A nanobody against a Clostridiales heavy metal transporter

A phenylalanine on a β-strand is the only aromatic residue in this site on the heavy metal transporter from Clostridiales bacterium. Around it lie hydrophobic side chains, basic residues on the strands and a helix bearing glutamates.

The target sequence, possibly a single domain of the protein: MKKKFILEGLGCANCASKMEKAISKLPGVNEASINFMFKKLVIDADDDKMPSVIEEAEKIVRRIEPDTRMVPAI

The starting nanobody: EVQLVESGGGVVQPGGSLRLSCVASRITFRLYYMAWYRQTPGNQRDWLATIFRDGTTYYADSVKGRFTVSRDNAKNTVYLQMNSLRPEDTALYYCRDGLYDYWGQGTLVTVSS

Predicted starting complex, target first:
């Protein structure tokens, strides 16, 4: 399963790199990537793990950059 | 198959309040990552609020402080409490399941004197 998010308020490329690395290590994540220029997060994770992955990814984003919001892409 | 159903829309005067509800058609379908949107004629759907399974919430700046998203796990329901309503809040309001991308049919909110 692949899910796309907008990282509203993302302002630090180094922070984005830290988020990408941490999210990529979550159980059930096959691949995670952040495009800093477009503020876009893409997560590829096992279907049964995606609910927990989304919750843990949100915690990682908030921990690294508290003003950044993980918003569902349309 | 799962369907989302919004309810609670209606006509209200400026400054009034409404509480919208969103339920899944199957009581065994667990609500996870849920969001509210609204749409006016000729425009795209606007994101309003998101609620995560653990209760964490985010709001669009246009509604922050006036709208509150909440959930009741026992009823498998997500709510949008709308306070201090303005004519510009007139729209069709949708809930969305952000995990599987299910949408509801919408509930109409009209704010007019």
């Amino acid at each position: 399963m692949k899910k796309k998010f907008i990282l509203e308020g993302l302002g630090c490329a180094n922070c984005a790199s830290k988020m990408e690395k941490a999210i990529s290590k979550l159980p059930g994540v096959n691949e995670a990537s952040i495009n800093f220029m477009f503020k876009k997060l893409v997560i590829d994770a096992d279907d049964d793990k995606m609910p927990s992955v989304i919750e843990e990814a949100e915690k990682i984003v908030r921990r690294i950059e508290p003003d950044t919001r993980m918003v569902p892409a349309i | 198959e799962v369907q989302l159903v919004e309810s609670g829309g209606g006509v209200v005067q400026p400054g009034g309040s409404l509480r919208l509800s969103c339920v899944a058609s199957r009581i065994t379908f667990r609500l996870y990552y849920m969001a509210w949107y609204r749409q006016t004629p000729g425009n795209q759907r606007d994101w309003l609020a998101t609620i995560f399974r653990d209760g964490t919430t985010y709001y669009a700046d246009s509604v922050k402080g006036r709208f509150t998203v909440s959930r009741d796990n026992a009823k498998n329901t997500v709510y949008l409490q709308m306070n201090s309503l303005r004519p510009e809040d007139t729209a069709l309001y949708y809930c969305r399941d952000g995990l599987y991308d299910y949408w509801g049919q919408g509930t109409l909110v009209t704010v007019s004197s």

All structures and effects on binding described here were computed, and none was measured experimentally.

In the starting model, the binder's Tyr33 in CDR1 rested on that phenylalanine, Phe5. CDR2 faced the target's helix around Ile54 and Glu58, while CDR3 reached the target's Lys3. Each variant was made from the best design so far, the incumbent, and compared with it.

1. Tryptophan in place of Tyr33 in CDR1, with arginine in place of Thr56 in CDR2, was expected to weaken the complex. Tyr33 had packed against the target's Phe5, Ile54 and Pro72, whereas Thr56 only grazed the target's Glu58 and Arg62. The variant could not be placed reliably. The larger ring may have crowded the hydrophobic patch, but neither mutation was tested alone.

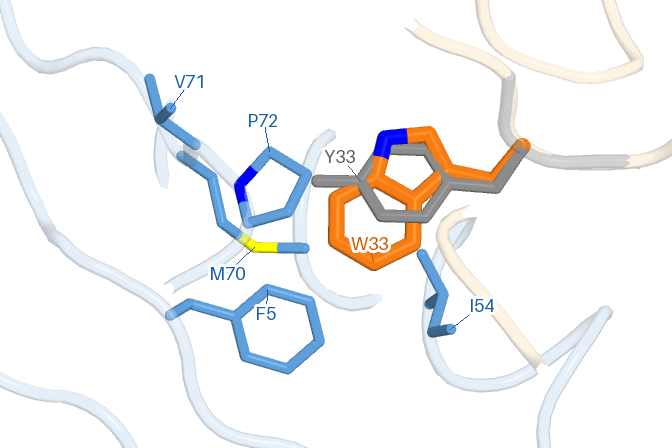
Tryptophan in place of Tyr33 near the target's Phe5, Ile54 and Pro72, with the old side chain gray, the new one orange and target residues blue. Only one of the repeated predictions is pictured each time, with dashes for its possible hydrogen bonds; the description keeps to bonds found in a majority of the models.

2. Tyrosine in place of Asp54 and aspartate in place of Tyr58, both in CDR2, strengthened the predicted interaction. Asp54 had sat close to the like charge of the target's Glu58, while the new Tyr54 packed against the target's Glu55. At binder position 58, a hydrogen bond to the target's Glu58 gave way to a salt bridge with its Arg62, and contact with its Arg69 persisted. The new pairing and packing may have outweighed bringing another carboxylate near Glu58. Both mutations were carried forward, their separate contributions unknown.

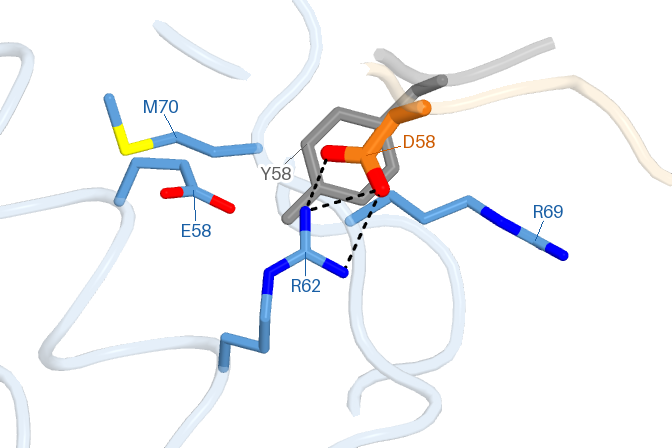
Aspartate in place of Tyr58, with the target's Glu58, Arg62, Arg69 and Met70.

3. Against the incumbent, valine in place of Tyr100 in CDR3 likely lost heavily on binding. The tyrosine had only brushed the target's Met1 and Lys3, and valine brushed Lys3 alone. Elsewhere, the binder's Phe52 and Trp103 lost their packing on the target's Glu55 and Ile74, respectively. The faint contacts at position 100 did not explain so large a loss.

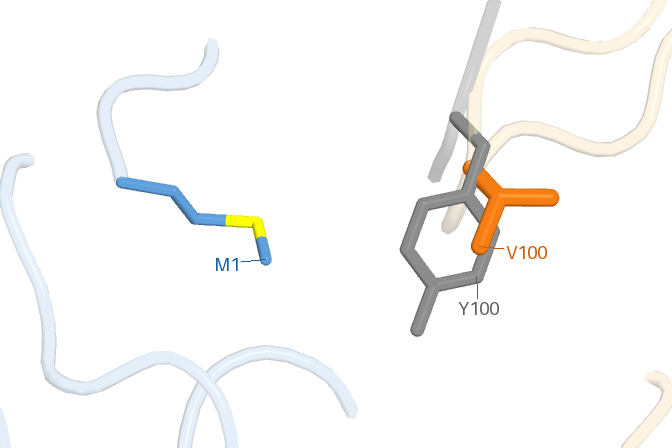
Valine in place of Tyr100, beside the target's Met1.

4. Aspartate in place of Tyr33 was modelled as far weaker than the incumbent. With the ring gone from the target's Phe5, Ile54 and Pro72, no dependable binding mode emerged. A short, charged side chain would probably cover this patch poorly and be costly to strip of water.

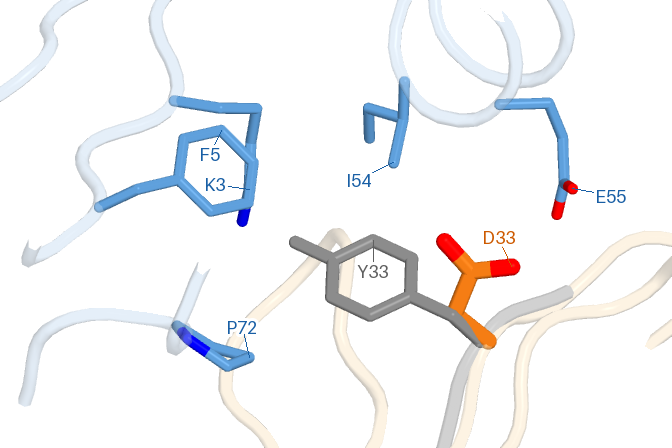
Aspartate in place of Tyr33, laid onto the earlier design's pose near the target's Phe5, Ile54 and Pro72.

5. Glutamate in place of both Tyr59 in CDR2 and Asp101 in CDR3 was expected to weaken the complex greatly. Tyr59 had made a backbone hydrogen bond to the target's Arg69, and Asp101 a salt bridge with its Lys3. Each glutamate scarcely reached the former partner, and the binder's Leu99 shifted from the target's Met50 to Met1. Conserving the charge at position 101 did not preserve the salt bridge here, though either mutation could have caused the loss.

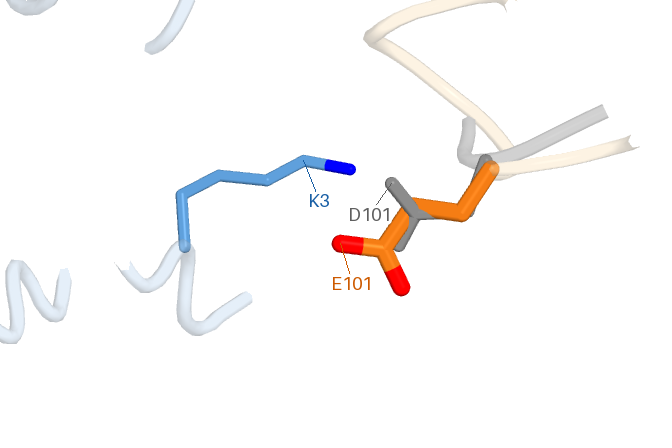
Glutamate in place of Asp101, beside the target's Lys3.

6. The thing to know about leucine in place of Gly98 in CDR3 is that it sharply weakened the predicted interaction. The glycine backbone had hydrogen-bonded to the target's Lys3, and the variant found no convincing position on the target. I suspect the loop needed either the small size of glycine or the backbone angles it allows.

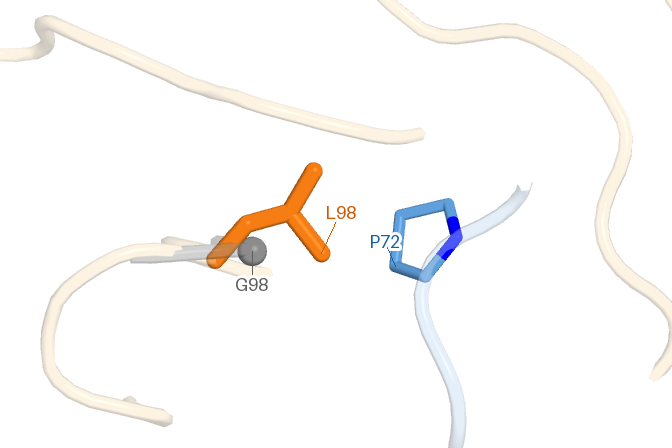
Leucine in place of Gly98, beside the target's Pro72.

7. Against the incumbent, glutamine in place of Tyr59 with asparagine in place of Leu99 likely lost by a wide margin. Leu99, in CDR3, had lain against the target's Met50 and Pro51, and the backbones of binder residues 59 and 99 had bonded to the target's Arg69 and Lys3, respectively. The new model was too uncertain to read. Putting a polar amide at a hydrophobic contact was a plausible cause, but it was not isolated.

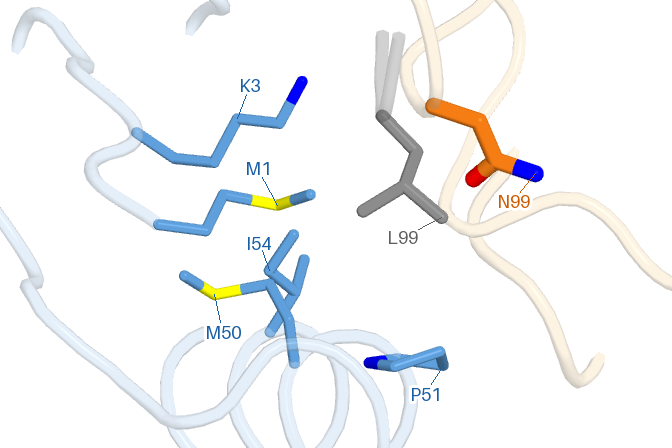
Asparagine in place of Leu99, near the target's Met1, Lys3, Met50 and Pro51.

8. Leucine in place of Phe52 in CDR2, with aspartate in place of Arg96 in CDR3, came out far weaker than the incumbent in the prediction. Phe52 had covered Ile54, Glu55 and Glu58 on the target's helix, and Arg96 had hydrogen-bonded to the target backbone at Pro72 and Ala73. No trustworthy pose remained. Leucine offers less surface and aspartate cannot donate hydrogen bonds as arginine does, so either may have hurt.

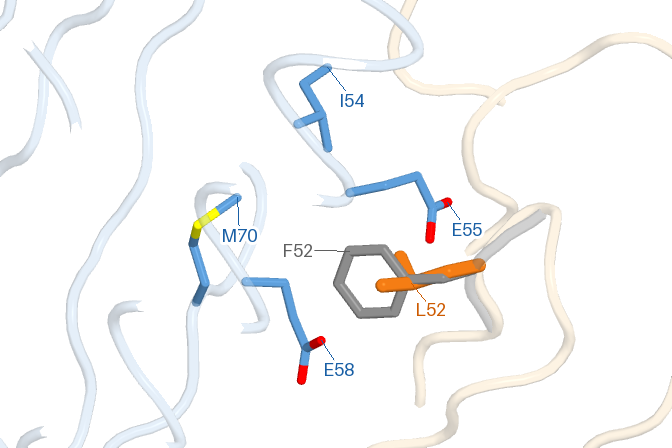
Leucine in place of Phe52, laid onto the earlier design's pose near the target's Ile54, Glu55, Glu58 and Met70.

9. Threonine in place of Tyr54, with tyrosine back in place of Asp58, was expected to weaken the complex. Thr54 hydrogen-bonded to the target's Glu55 where the ring had packed. Tyr58 recovered its hydrogen bond to the target's Glu58, but the salt bridge to Arg62 disappeared, as did the bond from the binder's Arg96 to the target's Pro72. The new hydrogen bonds apparently did not repay these losses.

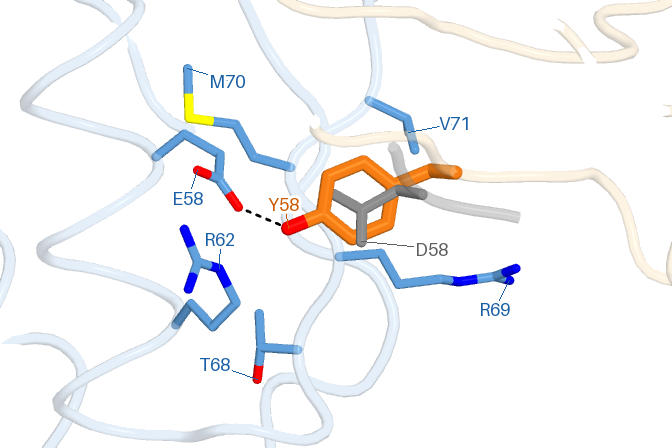
Tyrosine in place of Asp58, near the target's Glu58, Arg62 and Arg69.

10. Phenylalanine in place of Tyr54 strengthened the computed interaction. The ring still lay against the target's Glu55, while the binder's Phe52 regained packing on the target's Met70 and its Thr56 settled against the target's Glu58. The tyrosine hydroxyl had shown no hydrogen bond to the target, and removing it may have let CDR2 sit closer. Phe54 joined Asp58 in the incumbent.

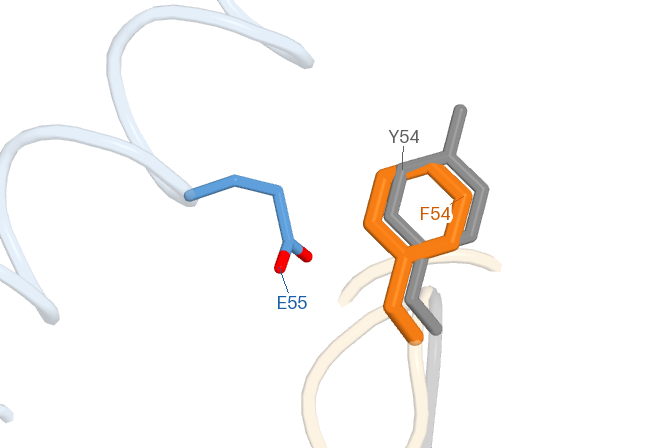
Phenylalanine in place of Tyr54, beside the target's Glu55.

11. Against the incumbent, methionine in place of Tyr33 likely won on binding. Methionine kept the packing on the target's Phe5, Ile54 and Pro72 and added Val71, while giving up the tyrosine's hydrogen bond to the backbone of target Met70. A flexible, nonpolar chain probably fitted this patch better than a rigid ring or a charge, consistent with the tryptophan and aspartate variants. Met33 was carried forward.

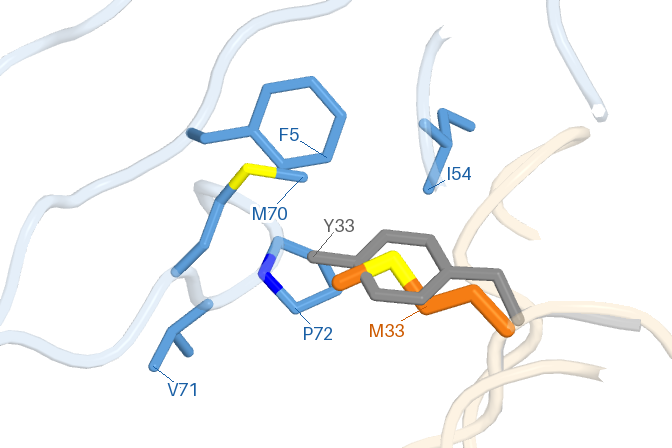
Methionine in place of Tyr33, with the target's Phe5, Ile54, Met70, Val71 and Pro72.

12. Tryptophan in place of Tyr59 was modelled as weaker than the incumbent. The backbone hydrogen bond to the target's Arg69 survived and no other contact changed, so the contacts offered no explanation.

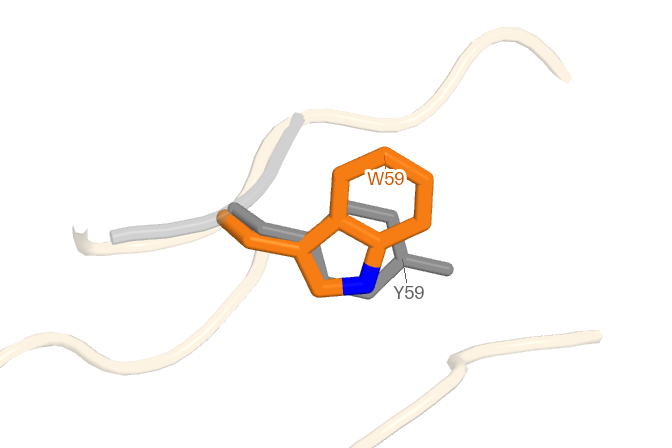
Tryptophan in place of Tyr59, with no target residue close enough to be drawn.

13. Isoleucine in place of Asp58 was expected to weaken the complex. It packed against the target's Arg69 and Val71 and removed the repulsion with its Glu58, but forfeited the salt bridge to its Arg62. The binder's Trp47 also left Arg69, and its Arg96 lost the hydrogen bond to the target's Pro72. This single mutation suggested that charge pairing was worth more here than hydrophobic contact, in keeping with the comparisons involving tyrosine.

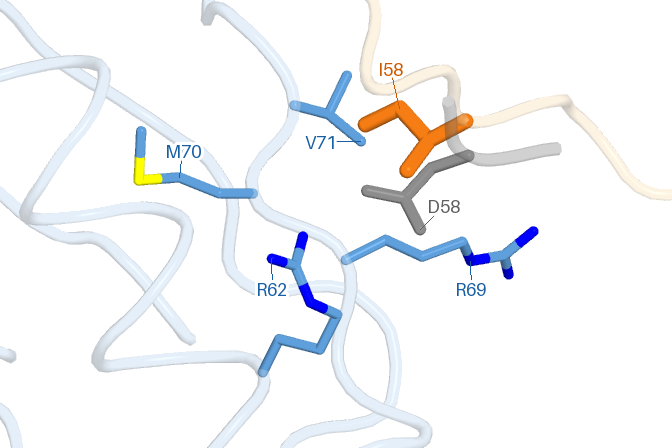
Isoleucine in place of Asp58, with the target's Arg62, Arg69, Met70 and Val71.

14. Serine in place of Arg53 in CDR2, with phenylalanine in place of Leu99, greatly weakened the predicted interaction. Arg53 had packed on the target's Glu55 and bonded to it through the backbone, whereas serine offered only a side-chain hydrogen bond. Phe99 kept the leucine's contacts and reached the target's Ile54. Meanwhile, the binder's Met33, Phe52 and Thr56 lost their packing on the target's Ile54, Met70 and Glu58, respectively, suggesting a looser fit across CDR1 and CDR2.

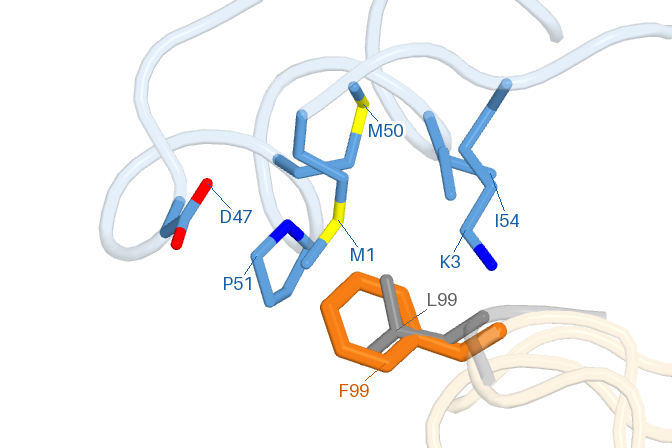
Phenylalanine in place of Leu99, near the target's Met1, Met50, Pro51 and Ile54.

15. Against the incumbent, serine in place of both Phe52 and Thr57 in CDR2 likely lost badly on binding. Phe52 had spanned the target's Ile54, Glu55, Glu58 and Met70, but serine merely grazed Glu58. Position 57 lost an already marginal contact with the target's Arg62. The binder's Arg53 gained a salt bridge to Glu55 while losing its backbone bond there. Removal of the ring seemed the likelier cause, although it was not tested alone.

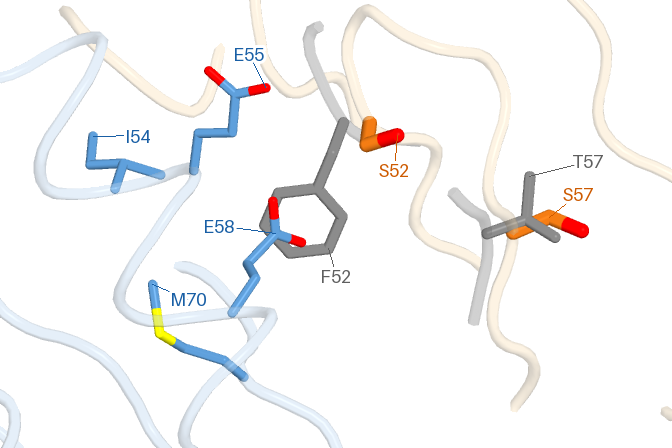
Serine in place of both Phe52 and Thr57, with the target's Ile54, Glu55, Glu58 and Met70.

16. Serine in place of Arg53, on its own, was computed to be far weaker than the incumbent. Serine kept the backbone hydrogen bond to the target's Glu55 and added a side-chain bond, but no longer packed against it. The binder's Phe52 and Thr56 again came away from the target's Met70 and Glu58. The long arginine side chain may have helped seat the loop. Since this mutation sufficed for a large loss, the effect of Phe99 in variant 14 stayed unresolved.

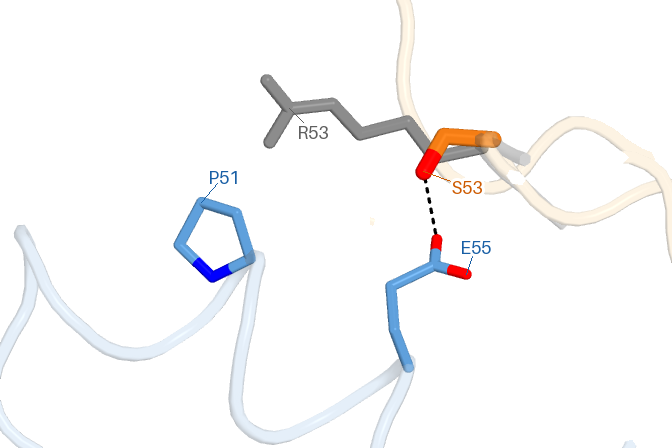
Serine in place of Arg53, with the target's Pro51 and Glu55.

17. Leucine in place of Thr57, with aspartate in place of Leu99, was expected to weaken the complex severely. Thr57 had hardly met the target's Arg62, whereas Leu99 had nestled among the target's Met1, Met50 and Pro51. The variant had no reliable pose. A carboxylate in that nonpolar corner was the more obvious suspect, though Leu57 could not be cleared.

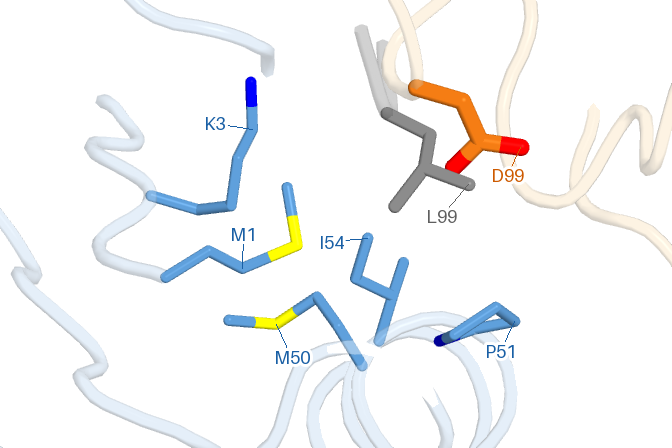
Aspartate in place of Leu99, laid onto the earlier design's pose near the target's Met1, Met50 and Pro51.

The best design was variant 11, with methionine in place of Tyr33, phenylalanine in place of Asp54 and aspartate in place of Tyr58. It was predicted to bind far better than the starting nanobody, and its interface was modelled with confidence.

Its sequence: EVQLVESGGGVVQPGGSLRLSCVASRITFRLYMMAWYRQTPGNQRDWLATIFRFGTTDYADSVKGRFTVSRDNAKNTVYLQMNSLRPEDTALYYCRDGLYDYWGQGTLVTVSS

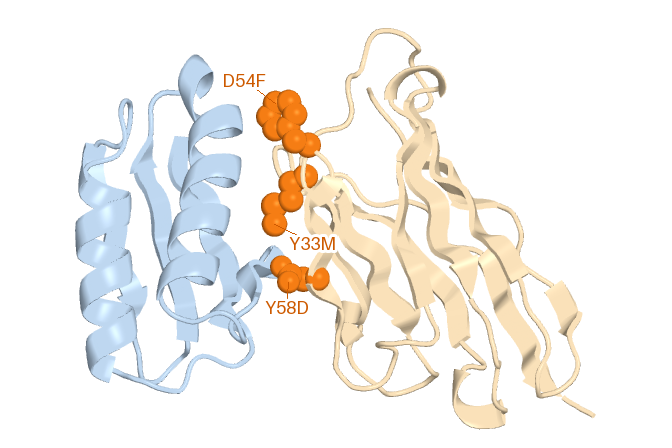
The whole final complex, with the target pale blue, the binder pale orange and the side chains that differ from the start as orange spheres.

The predictions favored a binder with a hydrophobic center and matched charges around it. At binder position 33 they preferred flexible methionine over the target's Phe5, Ile54, Val71 and Pro72. Along the target's helix they favored large side chains, the binder's Phe52, Arg53 and Phe54, with packing on the target's Glu55 apparently worth more than a hydrogen bond from a small polar residue. Aspartates at binder positions 58, 61 and 101 paired with the target's Arg62, Arg69 and Lys3, respectively, although position 61 was never varied. In CDR3, the favored design kept Arg96 against the target backbone, glycine at 98, nonpolar leucine at 99 and tyrosine at 100.

Single mutations argued against aspartate at binder position 33, serine at 53, isoleucine at 58, tryptophan at 59, leucine at 98 and valine at 100. With less certainty, because the mutations came in pairs, the predictions also disfavored enlarging residue 33, shrinking Phe52, reversing the charge of Arg96, lengthening Asp101 or making position 99 polar.